Engineer: How does a binder grip a small nonpolar patch surrounded by charged side chains, most of them acidic? That is the problem posed by this site on a putative PIN family toxin component of a toxin-antitoxin system from an Acidobacteriota bacterium.

The target is: MTRSEARKVIERPVTVFNCGVFLQALLSKSGPAVRCLELIEEARIRLVLSEEILTEIKDVLLRPRLRQRNQNLTEAKVESLIEMLLANAEFVENVPKHFAYSRDPDDEPYLNLAIETEAVFLISRDNDLLDLMTDHTDEAKNFRQRFRKIRIVHPVGFLQVIEGKK

The starting design, a 68-residue minibinder, is: RRKKMRIEIAKRILKVYMRYFKKLMKLLAKMKKSGKFNPENIELYARLMRQLENLEKNYKKIKRRLEQ

In silico complex, binder last:
């Protein structure tokens, strides 16, 4: 690998976002989640997505109960997010099941995408995912041992790494 | 199922591509009328070109899988 290729990997880390990050960004005018989305359009990270995750984003963000509680979460905003993702994210098909996560099977699509793409970061506000980095369960220890390069981080911590303290 | 989902995604990519292409054409027309380059327009041009290239790459991936 040349030095130029190494810089490209470091400068634009392969990254996966949990659905909750997108939700928080749509509900907010500013803040860490919003800034994370801005990094995508600025091409500061290599965001990867799967068919399964794109479908989940659409399904979750358009749930009637969620939209009732958050009237600023409109169908137009969700549509705009989907278009931004298609334009800026690298699409990954046919993600194998690399890791079963009994604590929260709904997180498996994000974990398996991160593993398949050798992602540097998986960004989440969800403790079920974040706890994989610190839990003492056999499941969490196994994950960390098998996938040492993957960092599961909160948006605040991610921004501290990518941009320094802001 | 998966084939229906892939067809829907592919159609969506094409619609987004055309919309971003229209944005590029409007930007070029604006730059022609002004007769001046400014840094914001150059940056926006580069972003639109990158986005259009990414949309094309994503479309090719989905279409290849549909043909298999």
């Amino acid at each position: 690998m040349t030095r130029s290729e190494a810089r490209k990997v470091i400068e634009r880390p392969v990254t996966v976002f949990n659905c909750g990050v997108f939700l928080q960004a749509l509900l907010s005018k500013s803040g860490p989640a919003v800034r994370c989305l801005e990094l995508i359009e600025e091409a500061r990270i290599r965001l990867v997505l799967s068919e399964e995750i794109l479908t989940e984003i659409k399904d979750v963000l358009l749930r009637p109960r969620l939209r009732q509680r958050n009237q600023n979460l409109t169908e137009a905003k969700v549509e705009s997010l989907i278009e931004m993702l298609l334009a800026n994210a690298e699409f990954v098909e046919n993600v194998p099941k690399h890791f079963a996560y009994s604590r929260d099977p709904d997180d498996e699509p994000y974990l398996n995408l991160a593993i398949e793409t050798e992602a540097v970061f998986l960004i989440s506000r969800d403790n079920d995912l974040l706890d994989l980095m610190t839990d003492h369960t056999d499941e969490a220890k196994n994950f960390r041992q098998r996938f040492r390069k993957i960092r599961i981080v909160h948006p605040v911590g991610f921004l501290q790494v990518i941009e320094g303290k802001k | 199922r998966r084939k229906k989902m892939r067809i829907e995604i592919a159609k969506r990519i094409l619609k987004v591509y055309m919309r971003y292409f229209k944005k590029l054409m409007k930007l070029l027309a604006k730059m022609k009328k002004s007769g001046k380059f400014n840094p914001e327009n150059i940056e926006l041009y580069a972003r639109l070109m990158r986005q259009l290239e990414n949309l094309e790459k994503n479309y090719k991936k989905i279409k290849r899988r549909l043909e298999q």

Analyst: Two binder helices face the site. All structures and binding outcomes here are computed predictions, not measurements. Each step is compared with the incumbent, the best design so far.

Engineer: Does I62V, in the binder's second helix, reduce binding?

Analyst: No, predicted binding holds. Isoleucine rests against the target's F91, while the shorter valine only grazes F91 and E51. A tie leaves the incumbent unchanged.

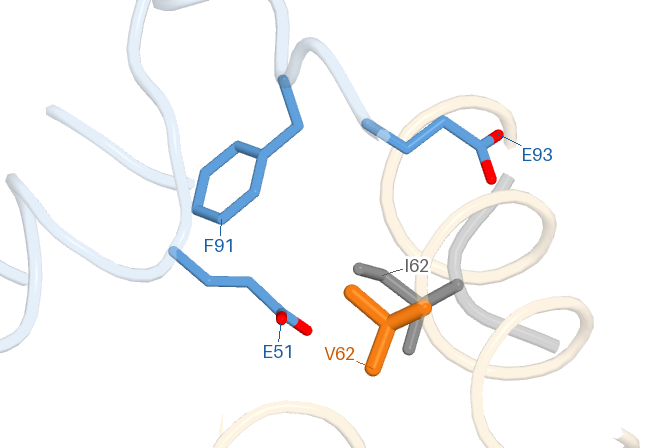
I62V is shown near target E51, F91 and E93, with the old side chain gray, the new one orange and target residues blue. These views use one predicted model apiece and draw its polar contacts as dashes; the text follows the consensus of the predictions, so the two can differ.

Engineer: Are I9T and L55F together likely to hurt the interaction?

Analyst: Yes, severely, in the prediction. On the first helix, I9 meets the target's E51, L54 and F91, whereas threonine keeps no lasting contact. On the second, phenylalanine touches target L86 and A87 just as leucine does. Lost nonpolar contact or an oversized ring could be responsible.

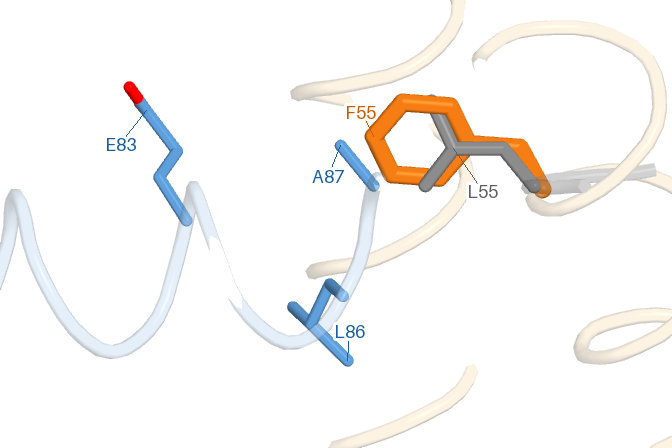
L55F is shown with target E83, L86 and A87.

Engineer: Does the K61S variant hold the target more tightly?

Analyst: Seemingly not; its modelled grip stays similar. The second helix loses a hydrogen bond to the target's F91 backbone. New contacts elsewhere may compensate, including salt bridges from binder R12 and R65 to target E83 and E51, respectively.

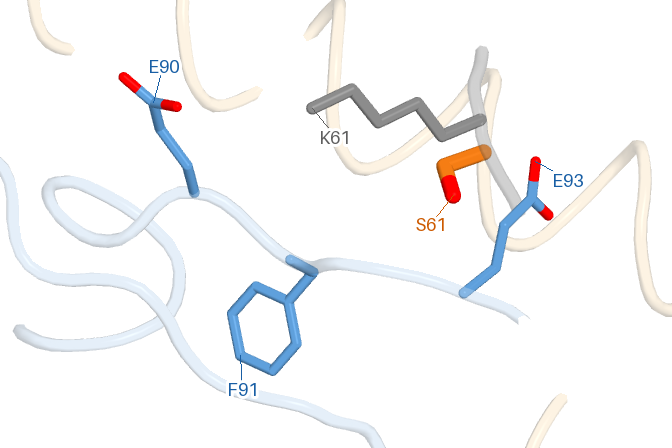
K61S is shown with target E90, F91 and E93.

Engineer: Do R47Y and Q51K, both in the second helix, weaken or strengthen binding?

Analyst: They weaken predicted binding. Tyrosine gives up arginine's faint contact with target E41 and E42, and binder R50 leaves target A43. Lysine preserves glutamine's contacts with target A87 and N88, hydrogen bond included, so neither substitution is clearly the cause.

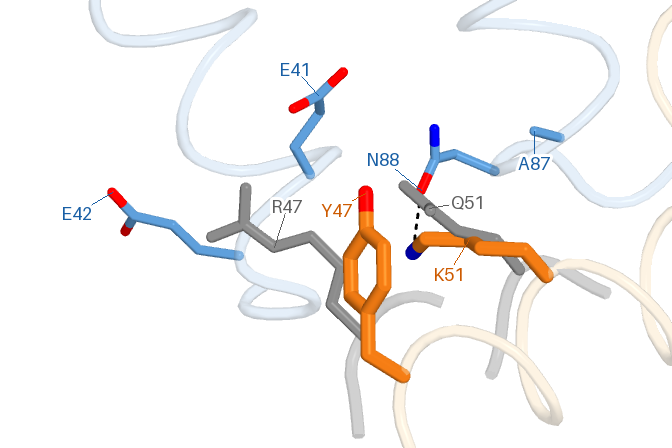
R47Y and Q51K are shown with target E41, E42, A87 and N88.

Engineer: Does R6K, in the first helix, reduce binding?

Analyst: No, computed binding holds. Lysine keeps the salt bridge to target E51, and arginine's hydrogen bond to target N94 appears dispensable.

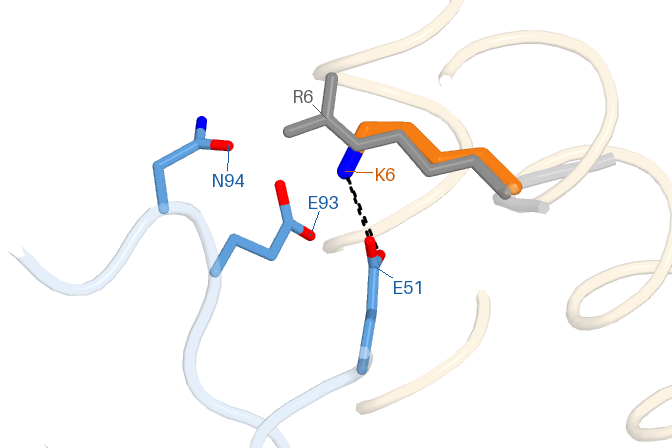
R6K is shown with target E51, E93 and N94.

Engineer: Is I9K with N54K likely to hurt?

Analyst: Yes, predicted binding falls sharply. The incumbent's I9 lies against target L54 and F91, and its N54 hydrogen-bonds to the backbone of target A87 and A89. The variant cannot be placed reliably, so its contacts are unknown. Burying a charge at position 9 is a plausible cost, though N54K may contribute.

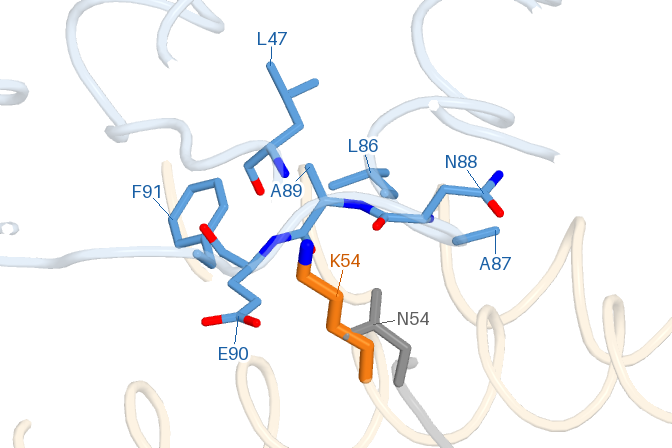
N54K, overlaid on the incumbent's pose, is shown near target L47 and L86 through F91.

Engineer: Does the variant with R47K and R65E hold on more tightly?

Analyst: Apparently not; the predicted grip is similar. Near the end of the second helix, glutamate replaces a salt bridge to target E93 with a meeting of like charges. Binder K47 gains a bridge to target E41, which may offset that.

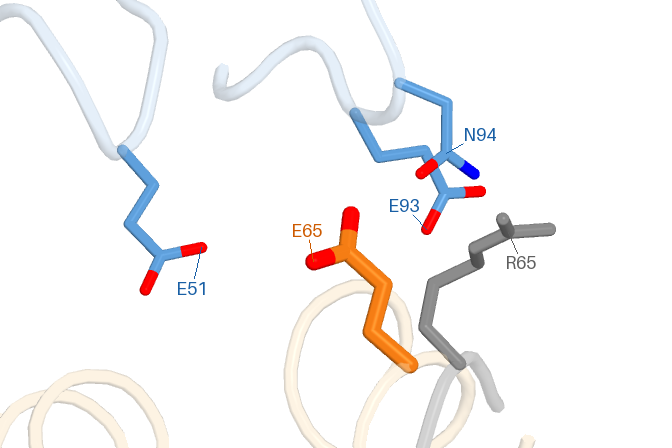
R65E is shown with target E51, E93 and N94.

Engineer: Do R12W and V16K, in the first helix, weaken or strengthen binding?

Analyst: They greatly weaken it in the model. R12 touches target L86 and pairs with E79, though it sits near the positive K58. Tryptophan loses the salt bridge but spreads across those three, plus I82 and E83. At binder position 16, lysine scarcely reaches target E83, which valine rests against. Broader contact guarantees nothing, but either substitution could be at fault.

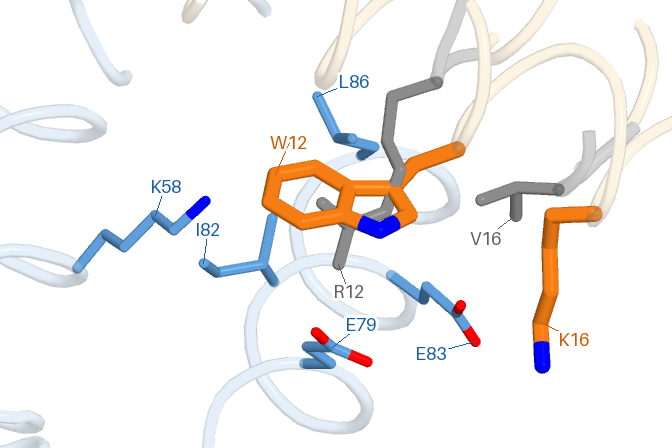
R12W and V16K are shown with target K58, E79, I82, E83 and L86.

Engineer: Does R2Q with L55F reduce binding?

Analyst: Yes, the predicted loss is large. Binder position 2, early in the first helix, only brushes target E51 either way, and F55 retains leucine's contacts with target L86 and A87. Both variants carrying L55F fare badly, suggesting that the ring fits poorly, although it is not tested alone and the contacts reveal no cause.

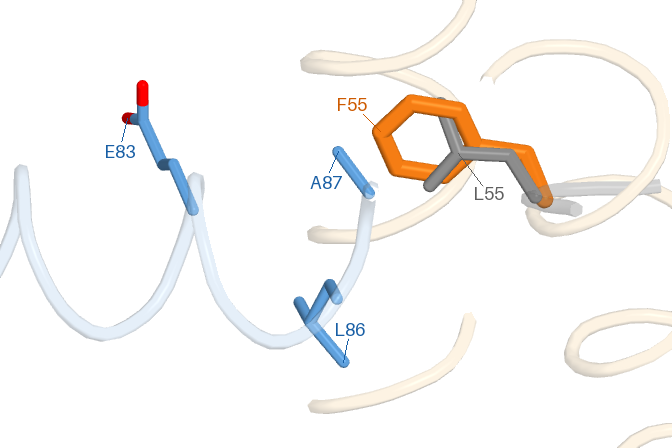
L55F is shown beside target E83, L86 and A87.

Engineer: Are R6L and R64Y likely to hurt?

Analyst: No, the interaction is expected to stay about the same. Leucine still touches target E51, while binder R65 takes over the salt bridge to it. Binder position 64, in the second helix, merely skims target E93 before and after.

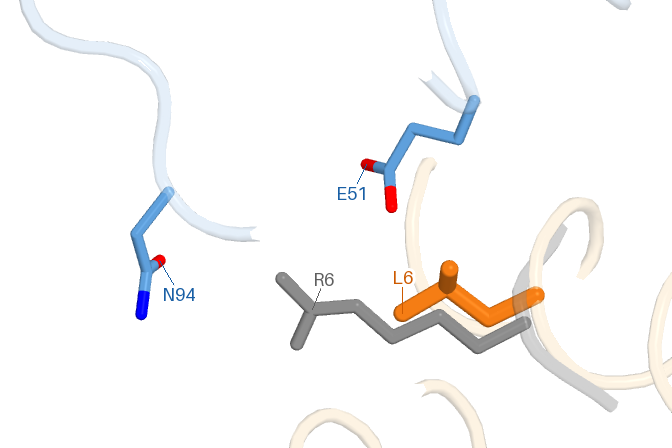
R6L is shown with target E51 and N94.

Engineer: Does the R19H variant hold on more tightly?

Analyst: Seemingly not; its computed grip is similar. This first-helix position loses its salt bridge to target E83 at little apparent cost, while binder M5 gains contact with target T55. Exposed salt bridges often contribute little because water competes for both charges.

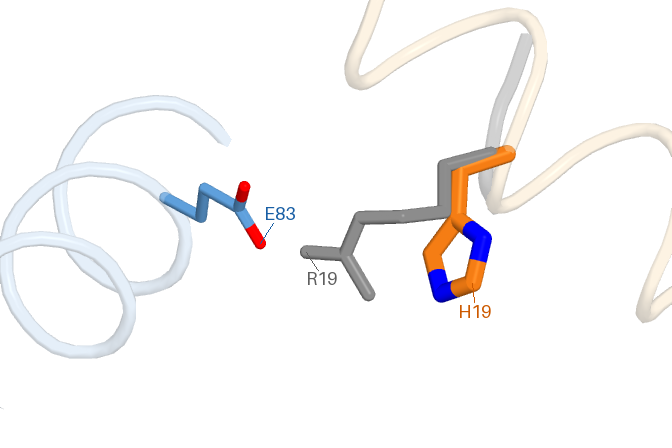
R19H is shown with target E83.

Engineer: Do R50N and N54T, in the second helix, weaken or strengthen binding?

Analyst: Neither; predicted binding is steady. Binder position 50 lets go of target A43. Threonine stays against target A87 and N88 without asparagine's hydrogen bonds to the backbone, so those bonds seem optional.

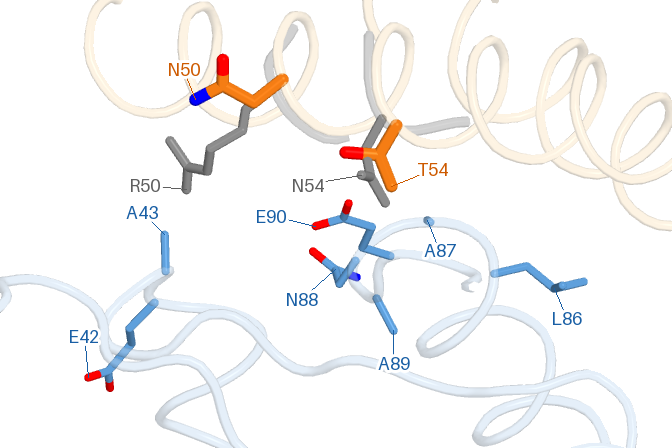
R50N and N54T are shown with target E42, A43 and L86 through E90.

Engineer: Does R6A reduce binding?

Analyst: No, it holds in the prediction. Alanine loses arginine's bonds to target E51 and N94, and binder R65 again pairs with E51. With lysine, leucine and alanine all tolerated, position 6 looks permissive.

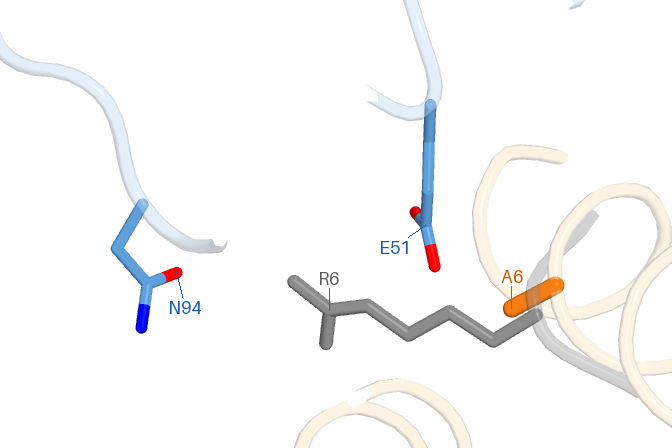
R6A is shown with target E51 and N94.

Engineer: Is K57E likely to hurt the interaction?

Analyst: No, little change is predicted. Neither side chain at this second-helix position keeps contact with the target, which probably explains why reversing the charge is tolerated. The starting design remains the incumbent.

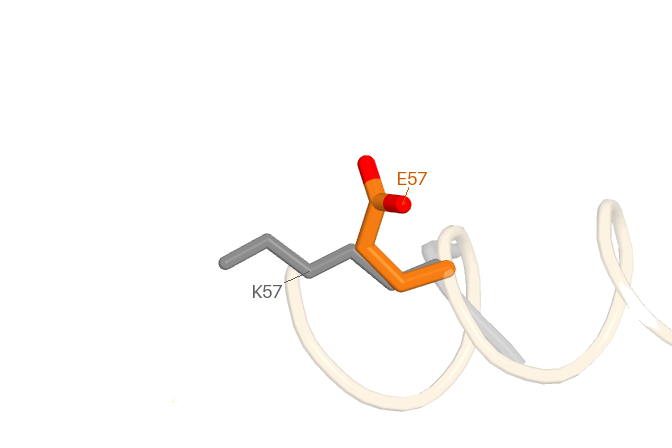
K57E is shown with no target residue near enough to draw.

Engineer: Does the R12I variant hold on more tightly?

Analyst: Seemingly yes; predicted binding improves, and this becomes the incumbent. Isoleucine keeps contact with target L86 and gives up the E79 salt bridge, but removes the positive charge beside target K58. Binder I9 now also reaches L86, M5 meets target T55, and K15 pairs with target E83. Relieved repulsion and a compact nonpolar fit may explain the gain. Tryptophan removes the charge too, but it is much bulkier and comes paired with V16K.

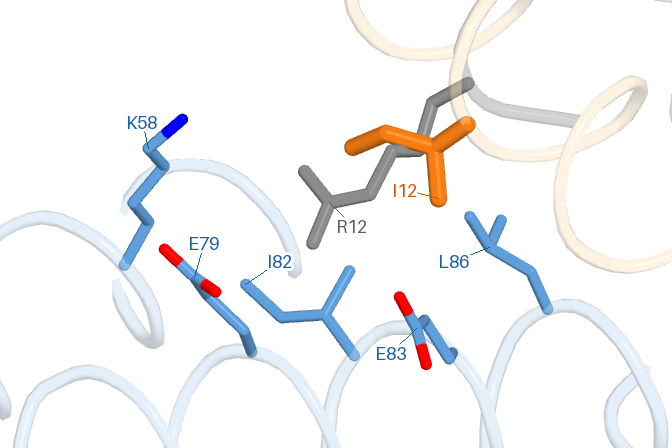
R12I is shown with target K58, E79, I82, E83 and L86.

Engineer: Does Y20F, in the first helix, weaken or strengthen binding?

Analyst: Neither; modelled binding is steady, so Y20 stays. Both rings lie against target A87, suggesting that the hydroxyl adds little.

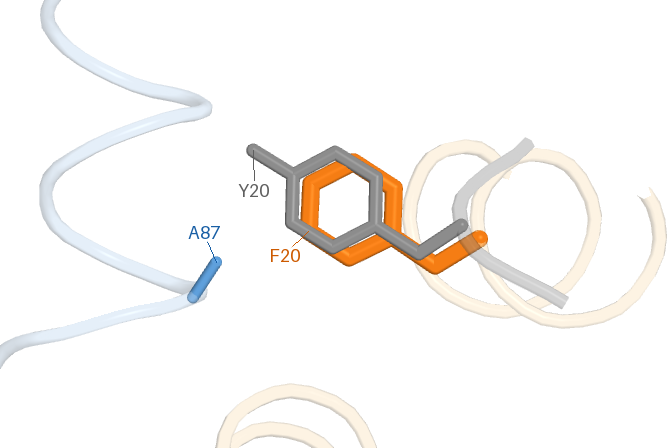
Y20F is shown with target A87.

Engineer: Do N54T and R65L together reduce binding?

Analyst: No, they increase predicted binding, and both are kept. Threonine drops the hydrogen bonds to the backbone of target L86, A87 and A89, and sits against A87 and N88. Leucine loses arginine's hydrogen bond to target N94, keeps E93 and adds F91, while binder I9 slips off target L54. Leucine against an aromatic ring is an appealing explanation, given that N54T with R50N is neutral, but neither substitution is isolated.

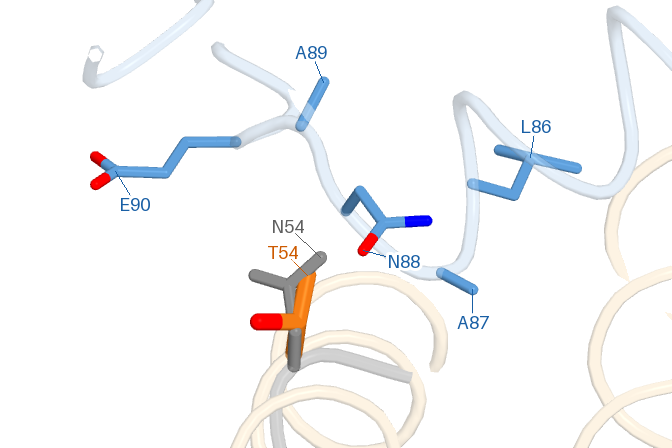
N54T is shown with target L86, A87, N88, A89 and E90.

Engineer: Which design is best overall?

Analyst: The one carrying R12I, N54T and R65L, which has a confidently modelled interface and is predicted to bind better than the start.

Its sequence is: RRKKMRIEIAKIILKVYMRYFKKLMKLLAKMKKSGKFNPENIELYARLMRQLETLEKNYKKIKRLLEQ

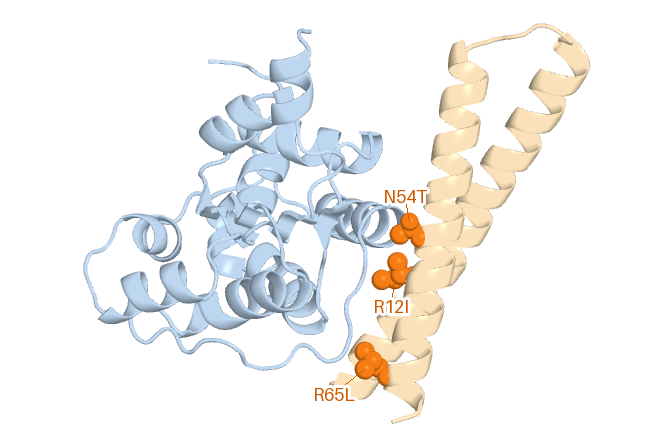
The final complex is shown with the target pale blue, the binder pale orange and the R12I, N54T and R65L side chains as orange spheres.

Engineer: What does this target want from a binder?

Analyst: The predictions favor medium-sized nonpolar side chains over the target's L86, A87 and F91. Binder I9, I12, I13 and L55 gather on L86, the Y20 ring covers A87, and I62 and L65 meet F91. Threonine suits binder position 54, at least alongside L65. Binder N58 hydrogen-bonds to the target backbone, although it is untested, as is I13.

Around that core, binder R6, K15, R19 and R64 pair with target E51, E83 and E93, but the bridges from positions 6 and 19 appear expendable. The predictions favor isoleucine over arginine beside the target's K58. With less certainty, since these substitutions come in pairs, they also argue against a polar or charged residue at binder position 9, phenylalanine at 55, R12W with V16K, and R47Y with Q51K.